A nanobody against a bacterial ParE-like toxin domain

The target was a bacterial protein containing a ParE-like toxin domain. Its site combined hydrophobic side chains on strands and a loop with charged and polar residues on nearby helices and loops.

Target sequence: MTSDTTREFRRRLAALSPDVRAYARRAYARWMRDPWHPSLQFKTIHQTLPIYSVRIGLHWRAIGVKRDDMIVWFWIGSHKHYDQKVEQLRRTQ

Starting nanobody: EVQLVESGGGLVQTGDSLRLSCAASGSTSNILLMAWFRQAPGKQRELVARVVGGTDKSYADFAKVRFTISRDTAKQTVYLQMSSLRPEDTAVYYCAVLPNVDLYWGQGTQVTVSS

In silico complex, binder last:
Amino acid sequence: MTSDTTREFRRRLAALSPDVRAYARRAYARWMRDPWHPSLQFKTIHQTLPIYSVRIGLHWRAIGVKRDDMIVWFWIGSHKHYDQKVEQLRRTQ
Amino acid sequence: EVQLVESGGGLVQTGDSLRLSCAASGSTSNILLMAWFRQAPGKQRELVARVVGGTDKSYADFAKVRFTISRDTAKQTVYLQMSSLRPEDTAVYYCAVLPNVDLYWGQGTQVTVSS
Repeated sequence: MTSDTTREFRRRLAALSPDVRAYARRAYARWMRDPWHPSLQFKTIHQTLPIYSVRIGLHWRAIGVKRDDMIVWFWIGSHKHYDQKVEQLRRTQ
Repeated sequence: EVQLVESGGGLVQTGDSLRLSCAASGSTSNILLMAWFRQAPGKQRELVARVVGGTDKSYADFAKVRFTISRDTAKQTVYLQMSSLRPEDTAVYYCAVLPNVDLYWGQGTQVTVSS
């Protein structure tokens, strides 16, 4: 499984502290080796659409959409903002 | 901000075909996913079909044989070709798009299939 990033993801990542960017690099390296490693909590977050999240350190997550055998990452943020975004994504209106 | 305009719904007979269209406008440069959902009276909204990128398509079981999703990336328009329509296909059909983390929904178009 491969990955790509959107401009929005890269903008969000660049705005985070150096420590969080380092957490993201380590999570990415682990994900590349084994996407299903338990520490990553790589999972779907929508009942029917192929939208996934992955854990980055203790307090951060990234969100992507699966296309064929690739994830396109489009969002990264704190766990608090992530909970809000997942709720918004799951709304039908 | 993205605006969605659905069209192509109507009243048809069992066995007929319809083509639904959904045109996206506004901030459309990075739409990752386009989809059709439907909601029949008294039922939950359910996925009909989705396309990720231009060509990665998936269908609900009830739609696999009779429905085809397609996307015109130049027009940022998603289509649902429905054939061999049945009364149980009667529903409001909704277009959904994902330009970022937010999922945007159209107003819906009614499809009514009479016996």

Residues are numbered sequentially along each chain, not by an antibody convention. All structures and binding effects came from a computer model's assessment of the interface, and none was measured.

The first candidate carried L32G+V52P+L98M+N100F. In the starting binder, L32 lay against target V65 and F74, V52 against V65 and R67, and L98 against F74, which N100 only grazed. The predicted effect was strongly negative, and no reliable pose emerged. Lost hydrophobic cover over V65 and F74 may have contributed, but no single mutation could be blamed.

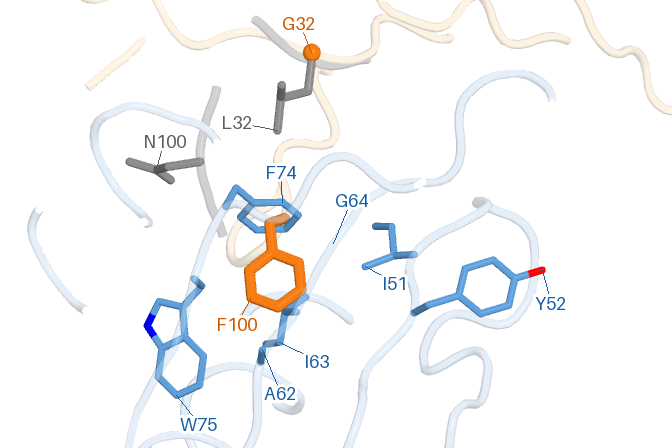
N100F and L32G are laid onto the earlier pose near target I63, F74 and W75, with old side chains gray, new ones orange and target residues blue. Dashes in these pictures mark polar contacts in a single prediction; some don't hold up in repeat predictions, and the text doesn't count them.

V52F+L98I+N100D+V101T changed three of the same positions along with binder V101, which touched target F74, W75 and K85. This was a far poorer predicted binder than the start. The model could not place it with confidence, leaving the roles of the four mutations unresolved.

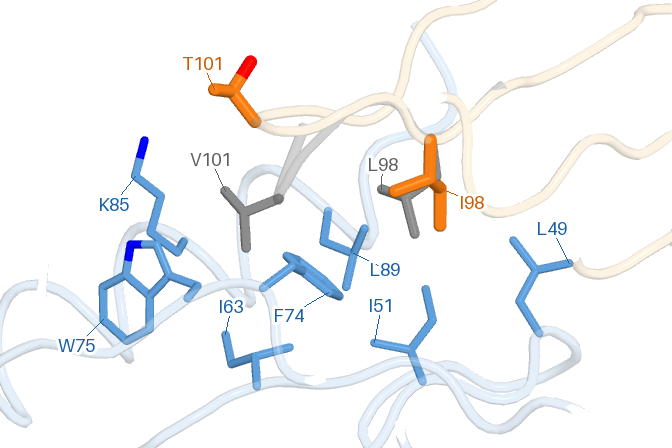
V101T and L98I are overlaid on the earlier pose beside target F74, W75 and K85.

Next came L32I+R50G+D56E+D102N. Besides L32, it replaced binder R50, which rested on target L49 and P50; D56, which met R67 and D68; and D102, which brushed K85 and Q88. By the model, it was much less likely to bind. Its pose was uncertain, although glycine would presumably have left target L49 and P50 less covered.

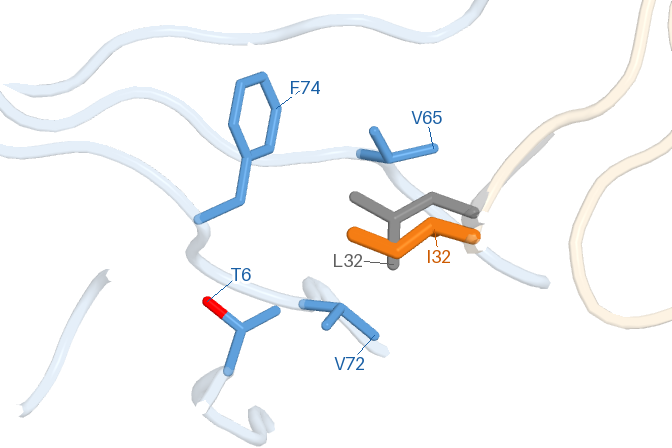
L32I is shown with target T6, V65, V72 and F74.

R50A+N100L+D102G+L103N altered two lightly engaged binder residues together with R50 and L103, both in contact with target L49. The modelled interface deteriorated sharply, with no dependable arrangement of the chains. Stripping two partners from L49 was one plausible cause.

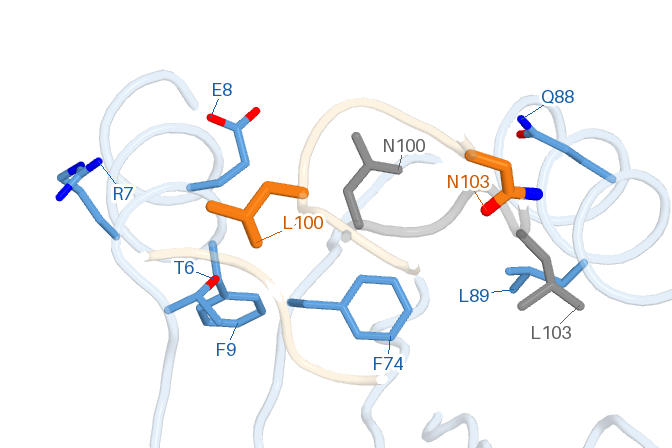
N100L and L103N appear with target E8, F74, Q88 and L89.

In R50P+D56S+V101K+L103P, the outgoing residues touched target L49 and P50, R67 and D68, and F74, W75 and K85. The candidate fell far below the start as a predicted binder and gave no trustworthy pose. The prolines may have distorted the backbone, and target K85 may have repelled the new lysine.

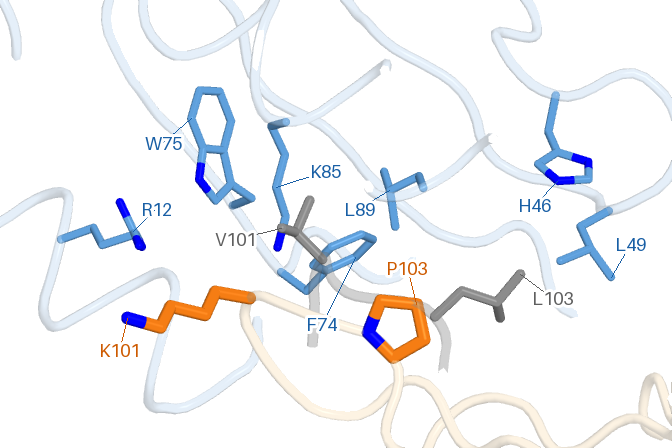
V101K and L103P are drawn with target L49, F74, W75 and K85.

The single mutation L32W replaced the CDR1 leucine lying on target V65 and F74. Its predicted effect was strongly negative. Tryptophan touched target T6 and V72 instead, while binder R45 lost its packing on T92 and binder W105 its hydrogen bond to the R91 backbone. The large ring probably could not occupy the leucine's place and shifted the binder.

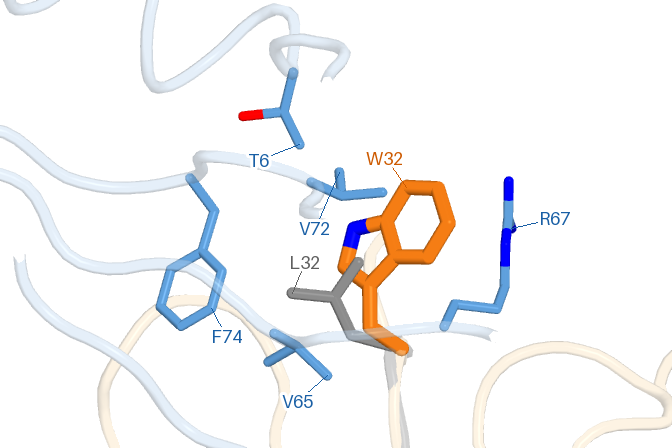
L32W is shown among target T6, V65, V72 and F74.

L98V shortened a CDR3 side chain that sat against target F74. The model rated this candidate much less likely to bind. Valine met target I51 in place of F74, and the same contacts of binder R45 and W105 disappeared. Leucine's extra reach seemed to matter for seating the nanobody.

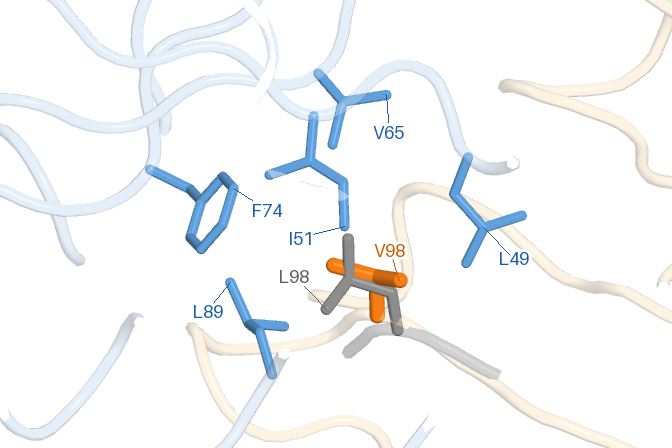
L98V appears with target I51, V65 and F74.

L32W+L33H+R50E+D56K spanned CDR1 and CDR2, where binder L32 covered target V65 and F74, L33 and R50 shared L49 and P50, and D56 adjoined R67 and D68. The modelled interface deteriorated severely, and no pose was convincing. L32W had been damaging alone, so it may have sufficed here.

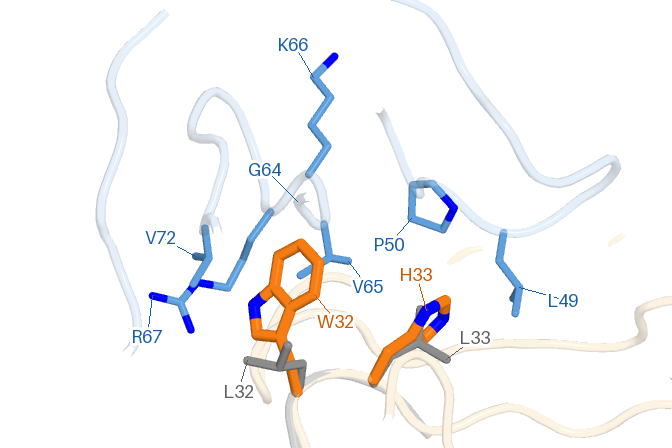
L32W and L33H are laid onto the earlier pose near target L49, P50 and V65.

V101T, made alone on the starting design, exchanged a methyl group for a hydroxyl beside target F74, W75 and K85. The modelled interface improved. Threonine kept both aromatic contacts and formed hydrogen bonds to K85 through its side chain and backbone, apparently suiting a spot where hydrophobic surface met a charged group. Any such benefit had been hidden in the earlier four-mutation candidate. This became the best design so far.

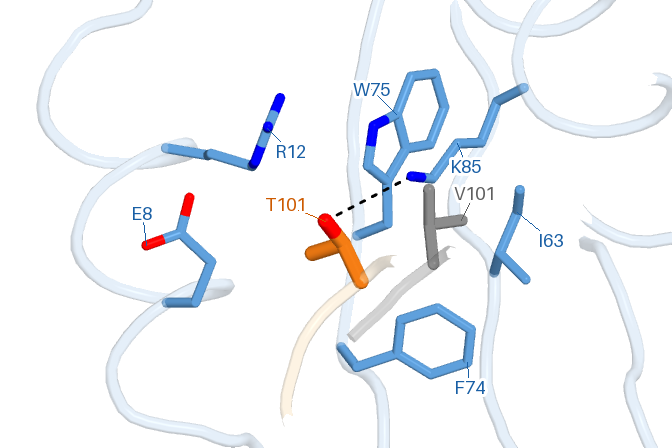
V101T is shown with target F74, W75 and K85.

On that background, L32Y replaced a leucine now touching target T6, V65 and F74. The result was a poorer predicted binder. Tyrosine kept T6 but, like tryptophan, traded V65 and F74 for V72. Binder D102 gained a hydrogen bond to target Q88, while binder W105 lost contact with Q93. Both aromatic replacements thus appeared to fit less well than leucine, which was retained.

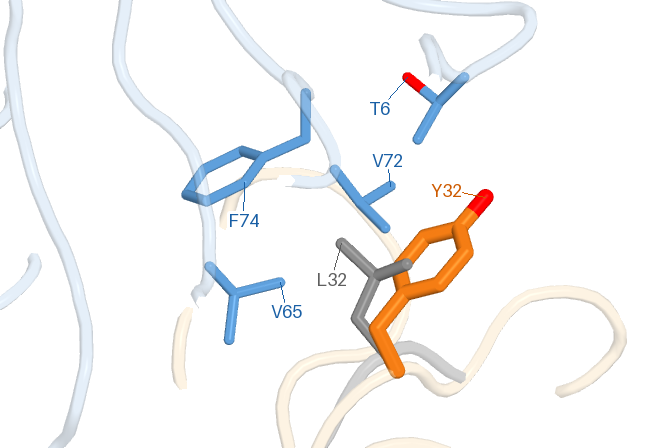
L32Y is drawn beside target T6, V65, V72 and F74.

S29D+D56S+S58G+P99V changed three binder residues with no steady target contact, plus D56, which packed against target R67 and D68 and hydrogen-bonded to the D68 backbone, bringing two negative charges close. The predicted effect was positive. S56 kept the R67 contact and backbone bond and added a hydrogen bond to the D68 side chain, while the other three positions still made no steady contact. Relief of charge repulsion was the likeliest explanation, although D56S was never tested alone. All four mutations joined V101T in the best design so far.

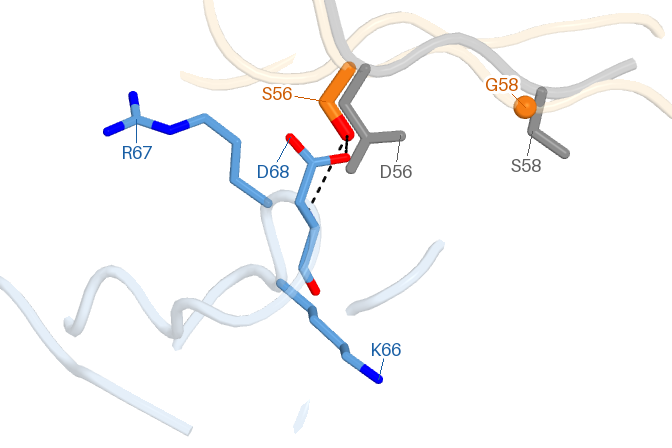
D56S and S58G appear with target K66, R67 and D68.

S56D+G58K+N100G+T101I followed. Binder S56 had been bonded to target D68, G58 had no steady partner, N100 now lay against E8, and T101 engaged F74, W75 and K85. By the model, the candidate was far less likely to bind than the best design so far. The like-charge pairing with D68 returned, G100 merely grazed F74, and I101 packed against I63, F74 and K85 without hydrogen bonds. Binder L32 and R45 also lost packing contacts. The polar changes at positions 56 and 101 may both have contributed.

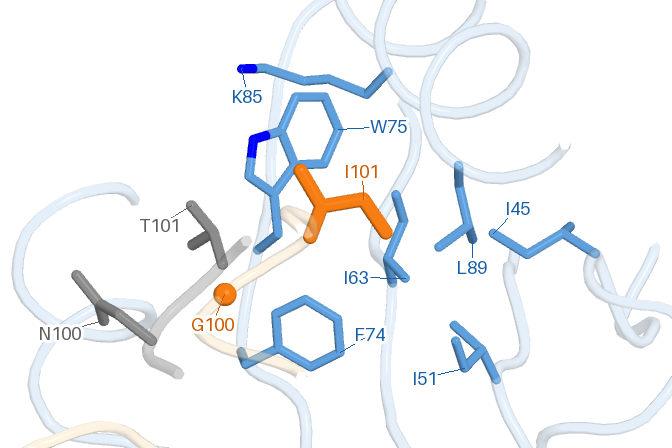
T101I and N100G are shown with target I63, F74, W75 and K85.

T101L changed only the threonine that touched target F74 and W75 and bonded to K85. The modelled interface deteriorated. Leucine touched all three and reached I63, but the hydrogen bonds vanished. Binder L98 gained target I51, whereas binder L32 lost T6 and R45 lost T92. Added hydrophobic contact apparently could not repay the missing bonds and altered seating.

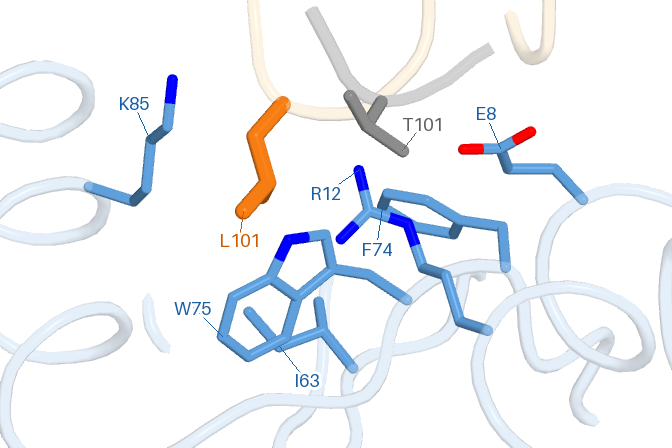
T101L appears among target I63, F74, W75 and K85.

V52W enlarged the CDR2 residue resting on target V65 and R67. Its predicted effect was negative. Tryptophan kept only R67, binder R50 lost L49, and binder S56 lost both R67 and its bond to the D68 backbone. Although binder F37 gained target T48 and L98 gained V65, the ring probably pushed CDR2 out of its close fit.

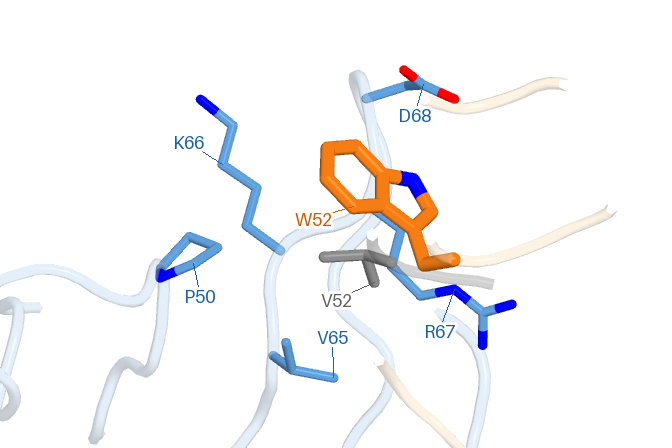
V52W is drawn with target V65, R67 and D68.

L33P replaced the CDR1 leucine that covered target L49 and P50. The model judged this candidate less likely to bind. Proline touched V65 instead, suggesting that its short ring could not reach the target loop as leucine had.

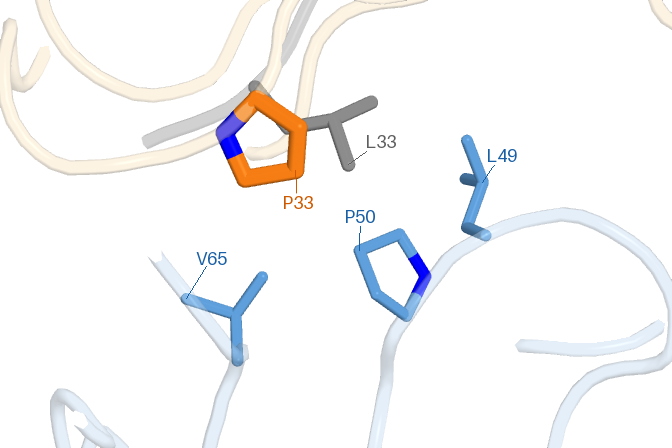
L33P is shown beside target L49, P50 and V65.

T101S removed a methyl group from the threonine at target F74, W75 and K85. Predicted binding was essentially unchanged, and threonine was kept. Serine preserved the aromatic contacts and the hydrogen bonds to K85, implying that the hydroxyl mattered more than the methyl.

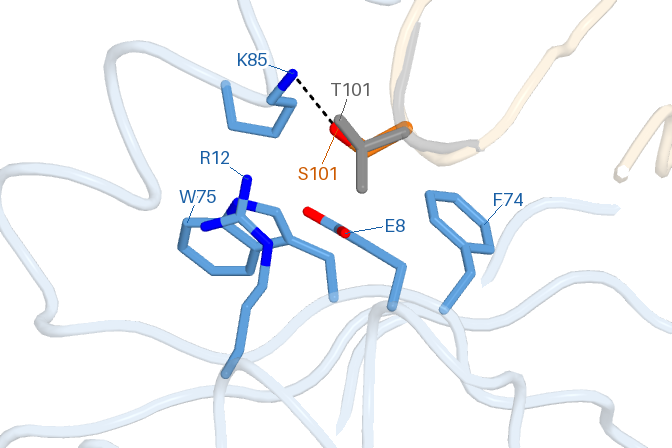
T101S appears with target F74, W75 and K85.

The best design overall carried S29D+D56S+S58G+P99V+V101T. It was a far better predicted binder than the start, with a confidently modelled interface.

Final sequence: EVQLVESGGGLVQTGDSLRLSCAASGSTDNILLMAWFRQAPGKQRELVARVVGGTSKGYADFAKVRFTISRDTAKQTVYLQMSSLRPEDTAVYYCAVLVNTDLYWGQGTQVTVSS

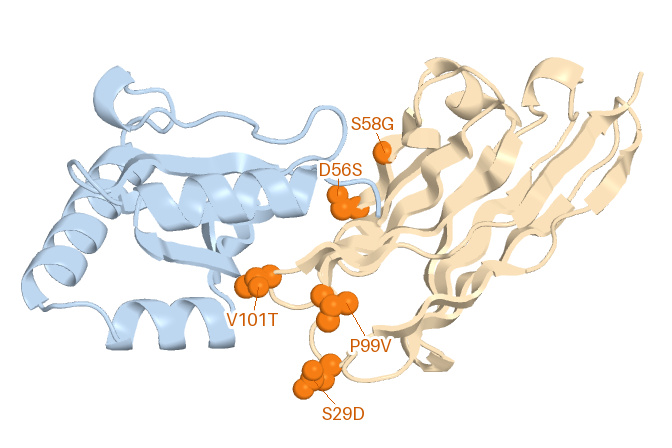
The whole final complex shows the target in pale blue, the binder in pale orange and the side chains that differ from the start as orange spheres.

Against this target, the predictions favored aliphatic side chains of moderate size over the hydrophobic strands: binder L32, V52 and L98 on target V65 and F74. Binder L33, F37, L47, R50 and L103 covered the target loop from T48 to P50, while framework residues R45 and W105 held the target's tail from R91 to Q93. Near charged residues, small hydroxyl side chains were preferred: threonine or serine at binder position 101 for target K85, which also formed a salt bridge with binder D102, and probably serine at 56 for target D68.

The predictions argued against aromatic bulk at binder positions 32 and 52, proline at 33, a shorter side chain at 98 and a purely hydrophobic one at 101. With less certainty, because the evidence came from combined mutations, they also disfavored an acid at 56 and the removal of R50 or L103.